# Fitting a minibinder to a methionine sulfoxide reductase

A tryptophan, with several tyrosines for company, marks the site on our target, peptide-methionine (S)-S-oxide reductase from Saccharomycetales yeast. The binder is a helical miniprotein of 92 residues.

Target sequence: MSQKRPTSLRFITSFPRFPKRSFFTMPVVSSLISSNIKKSPQDKVVTVAGGCFWGLEYIYKMHFKDRIVDTQVGFANGNLSNPTYKEVCQGLTYHAEVLQIAYNPEVISYKELIDFFFLVHDPTQDDGQGPDIGTQYRSAVFYLDEEEKEIAEQSLAETQKKWFPHHEIVTQVEKLTSYWDAEDYHQEYLIKNADGYHCPTHVLRTEPKAISV

Starting binder: MPRRLSPRERAAIRALQEAQREAMRARRSRDFGPAAFERLRRAFERAIRYVDRVPGRKDREFWDDLYMRFAVALDNIEDYIEREERRRRRRR

In silico complex, binder last:
């Protein structure tokens, strides 16, 4: 998997240094589902990456409202256990910024949530989303089992044909292997900070992407 | 309603959004010549200065994260532009 070169930290004068040699960790077993996400036993969780998780969380919550149960934002499938946001920002962990969505399958389907995912970000941009560049902003669906994989691949193929006939969807459809919650102050960021930073590509697509864009 | 941003916080967000717009413009146009590079660098440096000057201890972690995010983005933009400049010179 291609990754961006590590960046210099020339503008990060007040931040703690990334601990390059620190392996003083007890084994921390990654949970594949957020321990903080509110859900009942019958609820399922979908994990998606589509750029900055602040905007992705916001558009899902505003669109679905009470048709979904809860959300959490975090990091998935990278090479560092229990990362901080600052560590992921370095672009060296291979974590994707992700949204987890708890849903009741009697109310809404996995397919509907994945179909929406492809329409609320740019799935044709490699290793980034809009102005945000880096593997942490990549487009991905992180599935839990073969049924989810098949549905995600079906959604991708249908979306490719109908919505992106002139641009290749580069979304990774991968098995979820690790998940870590982002710090609490990232949760519901745009709900808590209405005038905050918005990713310009987090808007619902209503027509196929034209060849010239 | 969540907490409202202070005037300084709003100014920092607007500066970040301006840097975002410059980055999107450069990507869409594929214009990475010296003038475009200077506009990108100036916009990101300005945004980072606004973020660095936001007062307040309550939300400092959030503003430090924004600072980090855009400092890394600036480094990535400079690396990308330098690589494109080398490619253009080799084609002469």
């Amino acid at each position: 998997m291609s990754q961006k070169r590590p960046t210099s930290l020339r503008f990060i004068t007040s931040f703690p240094r990334f601990p390059k040699r620190s392996f003083f960790t007890m084994p921390v077993v990654s949970s594949l589902i957020s321990s903080n996400i509110k859900k009942s036993p019958q609820d399922k969780v979908v994990t998606v990456a589509g750029g900055c998780f602040w905007g992705l969380e916001y558009i899902y919550k505003m669109h679905f409202k009470d048709r979904i149960v809860d959300t959490q934002v975090g990091f998935a499938n990278g090479n560092l256990s229990n990362p901080t946001y600052k560590e992921v920002c370095q672009g060296l962990t291979y974590h994707a910024e992700v949204l987890q969505i708890a849903y009741n399958p009697e109310v809404i389907s996995y397919k509907e949530l994945i179909d929406f995912f492809f329409l609320v970000h740019d799935p044709t941009q490699d290793d980034g989303q809009g102005p945000d560049i880096g593997t942490q902003y990549r487009s991905a669906v992180f599935y839990l089992d073969e049924e989810e994989k098949e549905i995600a691949e079906q959604s991708l193929a249908e979306t490719q044909k109908k919505w992106f006939p002139h641009h290749e969807i580069v979304t990774q459809v991968e098995k979820l292997t690790s998940y870590w919650d982002a710090e609490d102050y990232h949760q519901e960021y745009l709900i808590k900070n209405a005038d905050g930073y918005h990713c310009p590509t987090h808007v619902l697509r209503t027509e196929p992407k034209a060849i010239s864009v | 309603m969540p907490r409202r941003l202070s005037p300084r916080e709003r100014a920092a967000i607007r500066a970040l959004q301006e840097a975002q717009r410059e980055a999107m413009r450069a990507r869409r146009s594929r214009d990475f010549g010296p003038a475009a590079f200077e506009r990108l660098r100036r916009a990101f440096e300005r945004a980072i200065r606004y973020v660095d000057r936001v007062p307040g201890r309550k939300d400092r972690e959030f503003w430090d994260d924004l600072y980090m995010r855009f400092a890394v983005a600036l480094d990535n933009i400079e690396d990308y532009i330098e690589r494109e400049e080398r490619r253009r010179r080799r084609r002469r």

Every structure here is modeled, and every effect on binding is an estimate that no experiment has tested. Each mutant edits the running best binder and is compared with it.

## Helix 3 and its supporting contacts

Would Asp75 to Thr with Asn76 to Trp likely compromise the binder's hold?

Result: Unlikely; the hold is predicted to tighten. Asp75 only grazes target Leu9 and Phe11, whereas Thr75 rests against target Thr13. Asn76 brushes target Ile133, but Trp76 finds no lasting partner. The binder also shifts, bringing its Arg28 to target Val213 and taking its Met68 off target Phe15. Neither edit can claim sole credit, and both carry forward.

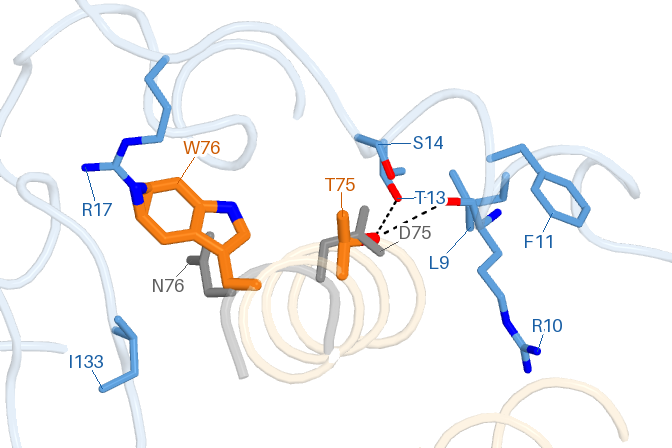
Asp75 to Thr and Asn76 to Trp near target Phe11, Thr13 and Ile133, with old side chains gray, new ones orange and target residues blue. Here and below, any dashes link polar atoms that lie close in one sampled model; the text goes by what most predictions agree on, which may be fewer bonds.

Does the Phe70 to Trp mutant lose affinity?

Result: Yes, predicted affinity falls sharply. Phe70 lies against target Tyr197, and the mutant has no reliable placement. The larger ring may not fit there.

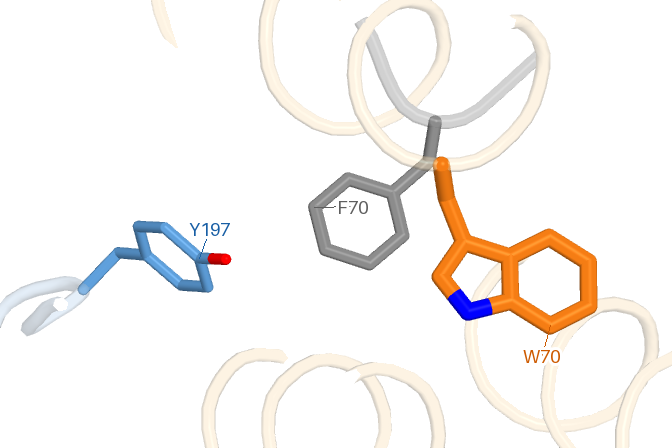
Phe70 to Trp beside target Tyr197.

Would Asp64 to Ser make a stronger or weaker binder?

Result: Much weaker, by prediction. Asp64 forms a salt bridge with target Arg5. Neutral serine cannot replace that charge pair, which may explain why no convincing complex emerges.

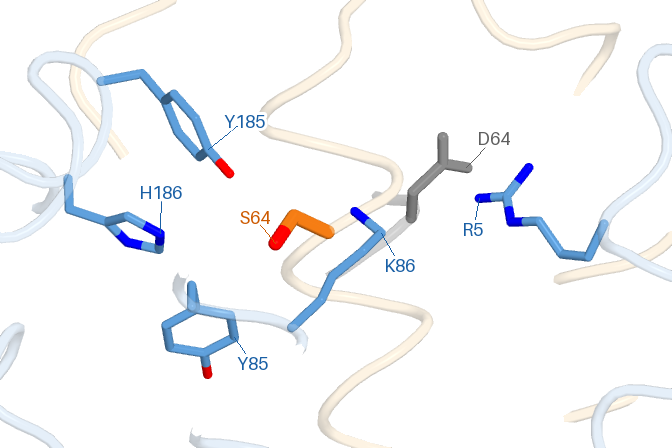
Asp64 to Ser with target Arg5 and Lys86.

Following Leu5 to Tyr, Arg69 to Lys and Ala73 to Gln, how does the binder compare with the running best?

Result: It is predicted to bind far worse. Beforehand, Leu5 touches target Asp195 and Ala73 has no steady partner. Arg69 reaches target Cys52 and Cys89, hydrogen bonds to Tyr85 and Tyr137, and pairs with Asp132. Lysine keeps the charge but lacks arginine's broad hydrogen-bonding tip. The mutant's position is uncertain, as is the edit responsible.

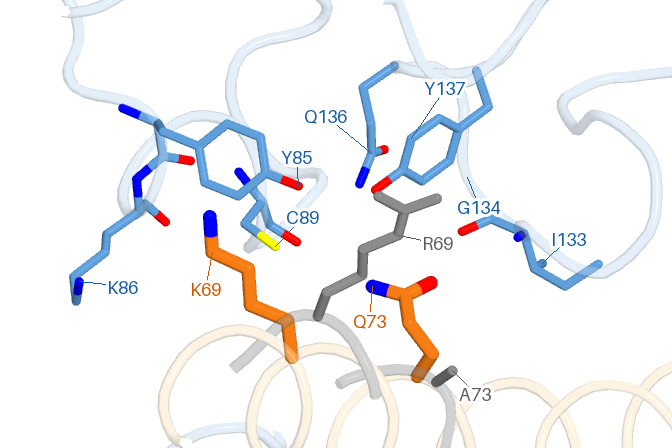
Arg69 to Lys and Ala73 to Gln with target Tyr85, Ile133 and Tyr137.

What do Arg27 to Ser and Tyr67 to Met do to binding?

Result: They severely impair modeled binding. Arg27 normally meets target Gln125, and Tyr67 lies along target Arg5. Losing either the reach or the flat ring could be why the mutant fails to settle.

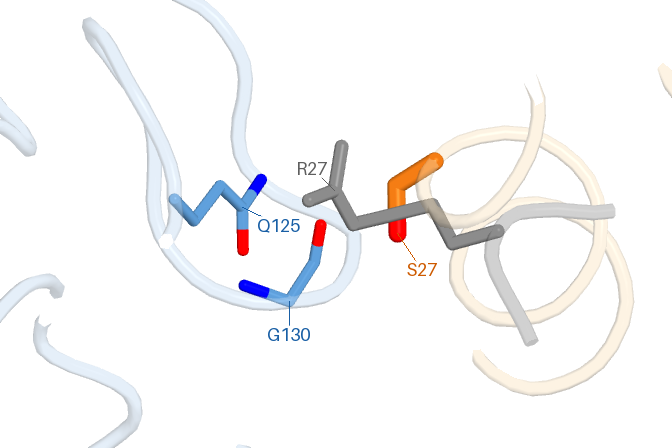
Arg27 to Ser near target Gln125 and Gly130.

Would Arg10 to Ala, Arg30 to Thr and Glu61 to Tyr likely compromise the hold?

Result: Yes, the expected loss is large. In the running best, Arg10 skims target Asp195, Arg30 hydrogen bonds to target His167, and Glu61 leans on target Tyr185. The mutant yields no trustworthy structure to show which change matters.

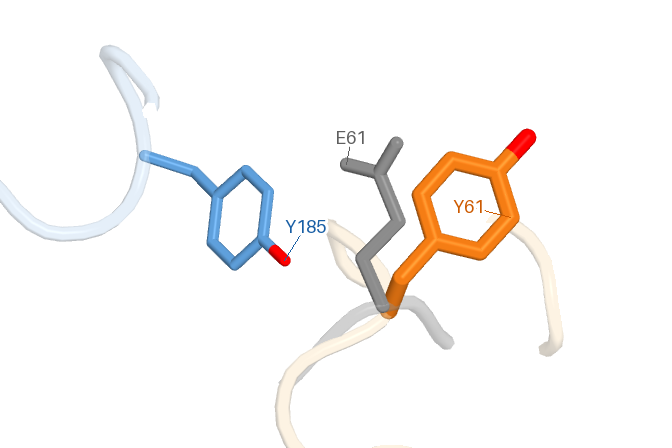
Glu61 to Tyr beside target Tyr185.

Does a mutant with Arg27 to Met, Asp65 to Glu and Arg69 to Tyr lose affinity?

Result: Yes, computed affinity drops steeply, and no clear binding mode remains. Asp65 pairs with target Lys86 and hydrogen bonds to target Tyr185 and His186, partners that a longer glutamate might overshoot. Tyrosine also cannot keep Arg69's salt bridge, and methionine removes Arg27's charge, so several causes are plausible.

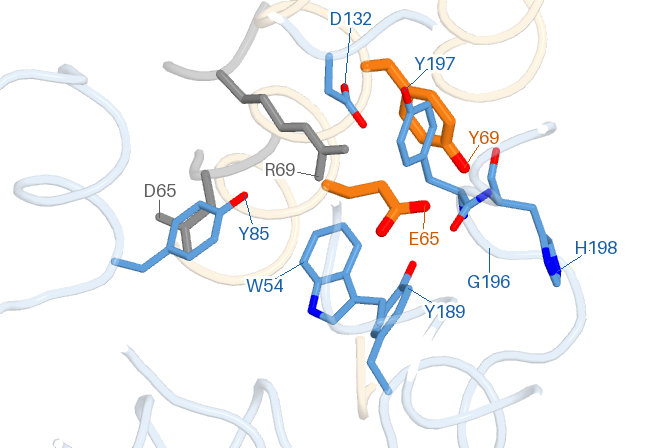
Arg69 to Tyr and Asp65 to Glu with target Trp54, Tyr85 and Asp132.

Would Asp64 to Val with Tyr67 to His give a stronger or weaker binder?

Result: Far weaker in the model, with no dependable placement. Both original residues contact target Arg5. Valine, like serine earlier, removes the acid at position 64, though histidine may contribute too.

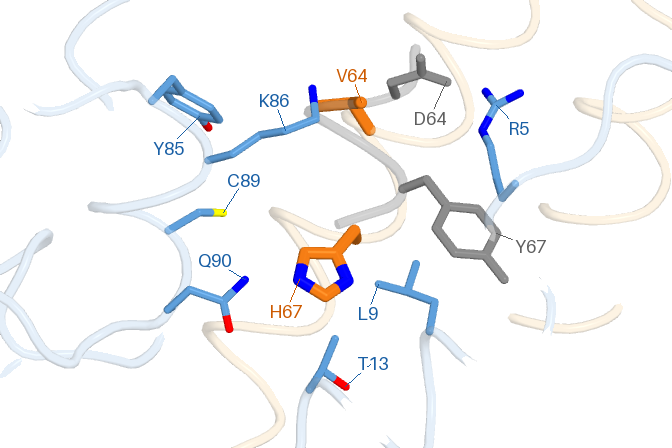
Tyr67 to His and Asp64 to Val with target Arg5, Leu9 and Lys86.

Following Arg30 to Gln and Tyr67 to Phe, how does binding compare with the running best?

Result: It is predicted to be much worse. Glutamine may miss Arg30's hydrogen bond to target His167, while phenylalanine drops the hydroxyl from the ring beside target Arg5. The new contacts are unresolved, and the two effects cannot be separated.

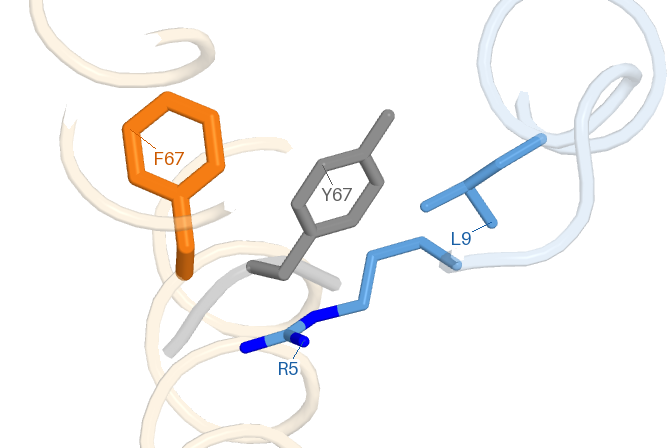
Tyr67 to Phe near target Arg5 and Leu9.

## Facing the target's helices

What does Phe62 to Tyr do to binding?

Result: It greatly impairs predicted binding, leaving the binder without a clear seat. Phe62 nestles against target Trp54 and Tyr189. The added hydroxyl may crowd these rings or be buried without a partner.

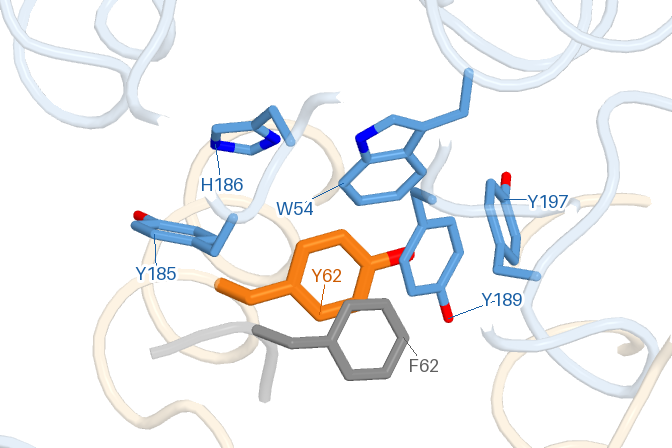
Phe62 to Tyr among target Trp54, Tyr185 and Tyr189.

Would Met68 to Val likely compromise the hold?

Result: Unlikely; the predicted hold becomes much tighter. Met68 touches target Cys89, while Val68 meets target Phe15 and Lys86. As the binder shifts, its Arg3 gains a backbone hydrogen bond to target Lys192, its Met24 reaches target Pro131, and its Phe62 reaches target His186. Binder Leu66 and Arg69 leave target Tyr197, and binder Arg28 leaves target Val213. Compact valine may let the whole helix seat better, and this edit carries forward.

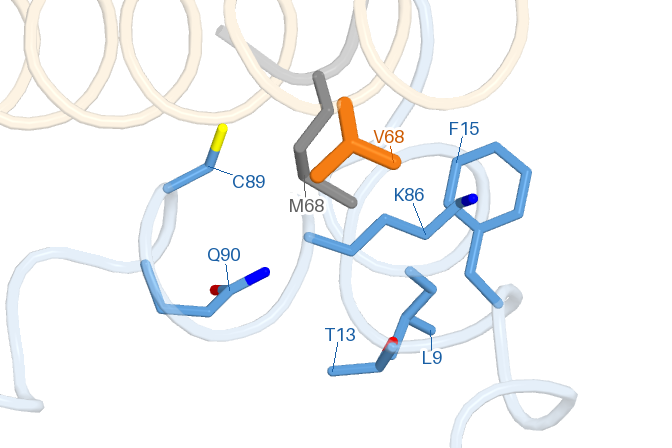
Met68 to Val with target Phe15, Lys86 and Cys89.

## Along the target's loops

Does the Leu5 to Tyr mutant lose affinity?

Result: Yes, the predicted loss is large, and placement becomes unreliable. Leu5, in the binder's opening loop, rests on target Asp195, where a bulky ring may not fit. Because this edit does harm alone, the earlier mutant containing it cannot show that Lys69 is harmful.

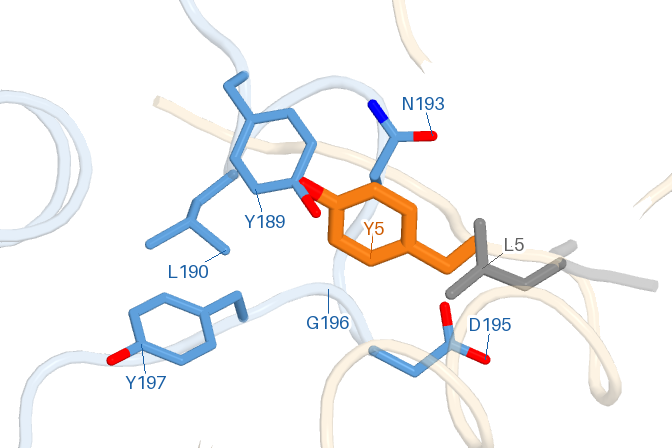
Leu5 to Tyr near target Asn193 and Asp195.

Would Gln17 to Arg, Gln20 to Leu and Glu45 to Lys make a stronger or weaker binder?

Result: Much weaker, as computed, with no credible complex. Gln17 and Glu45 make only glancing contact. Gln20, on helix 1, fits against target Pro131, Tyr197 and Pro200, hydrogen bonding to Tyr197 and the His198 backbone. Leucine's side chain cannot make those bonds, a plausible but unproven cause.

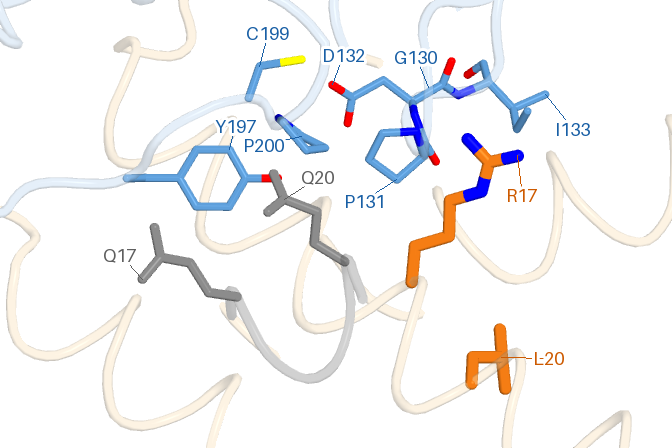
Gln20 to Leu and Gln17 to Arg with target Pro131, Tyr197 and Pro200.

## The length of helix 3

Following Phe62 to Leu, Ala73 to Gln and Thr75 to Glu, how does the binder compare with the running best?

Result: It is predicted to bind better. Leu62 keeps contact with target Trp54, Tyr185 and Tyr189, giving up His186. Where Ala73 has no steady partner, Gln73 lies against target Ile133 and hydrogen bonds to its backbone. Position 75 stays peripheral, brushing target Phe11 instead of Ser8 and Ile12, and binder Arg69 regains target Tyr197. The new hydrogen bond may help, but no edit is tested alone. All three carry forward.

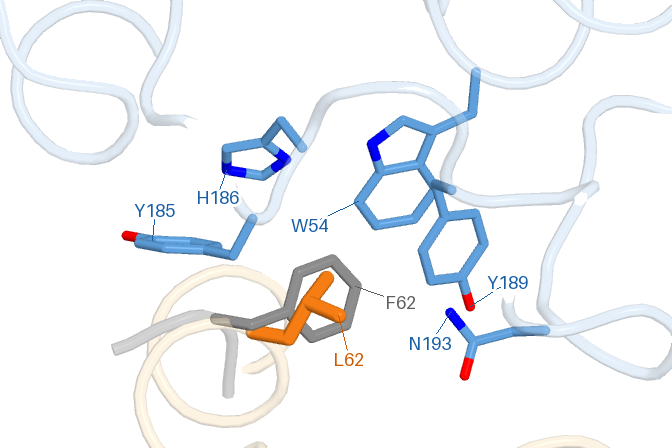
Phe62 to Leu among target Trp54, Tyr185 and Tyr189.

What do Leu62 to His, Asp65 to Gln and Ala71 to Arg do to binding?

Result: They strongly impair modeled binding. His62 loses target Trp54. Gln65 keeps the hydrogen bonds to target Tyr185 and His186 but loses the salt bridge to target Lys86, which binder Asp64 picks up. Position 71 has no steady contact either way, and binder Arg69 shifts its packing from target Tyr85 to Tyr137. The losses at 62 and 65 are both reasonable suspects.

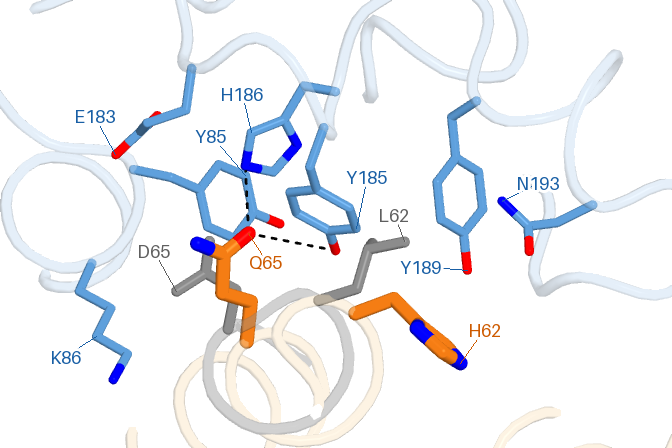
Asp65 to Gln and Leu62 to His with target Lys86, Tyr185 and His186.

Would Gln20 to Glu, Asp65 to Thr and Glu75 to His likely compromise the hold?

Result: Yes, it is expected to loosen greatly. Glu20 keeps its bond to target Tyr197 but loses His198 and Pro200. Thr65 touches target Trp54, Tyr85 and His186 without aspartate's salt bridge or hydrogen bonds, and His75 loses the light touch on target Phe11. The binder shifts, gaining a backbone bond from its Leu62 to target Tyr185 while its Ile13 and Met24 shed contacts. The lost polar bonds probably contribute.

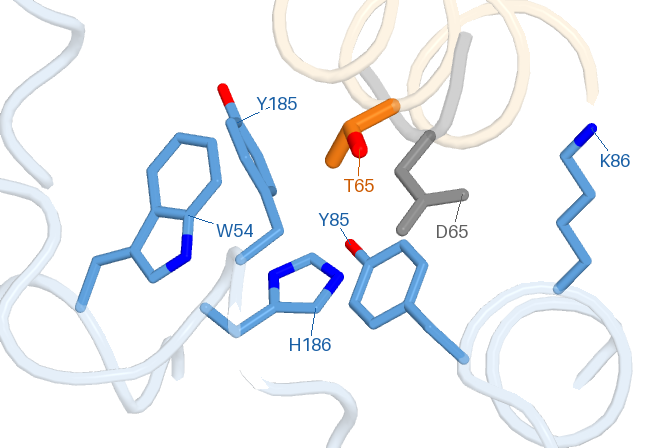
Asp65 to Thr with target Trp54, Tyr85 and Lys86.

## What this target wants

The best design overall carries Phe62 to Leu, Met68 to Val, Ala73 to Gln, Asp75 to Glu and Asn76 to Trp, and is predicted to bind far better than the start.

Final binder: MPRRLSPRERAAIRALQEAQREAMRARRSRDFGPAAFERLRRAFERAIRYVDRVPGRKDRELWDDLYVRFAVQLEWIEDYIEREERRRRRRR

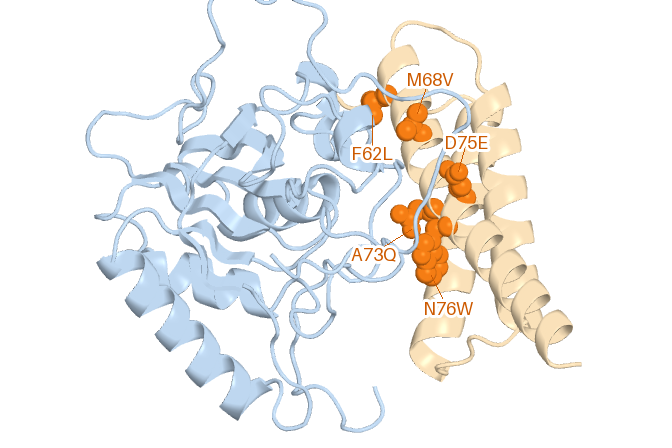
The final complex, with the target pale blue, the binder pale orange and changed side chains as orange spheres.

The predictions favor a polar framework on the binder: Gln20 for target Tyr197 and His198, Asp65 for target Lys86, Tyr185 and His186, and Arg69 for target Asp132. That reading rests on contacts and combined edits, as does the case for Gln73 and Tyr67.

Around this framework, they favor nonpolar side chains of suitable size: leucine at 5, leucine or phenylalanine at 62, valine at 68 and phenylalanine at 70. The clearest things to avoid, each predicted to do harm alone, are tyrosine at 5 or 62, tryptophan at 70, and serine in place of the acidic Asp64.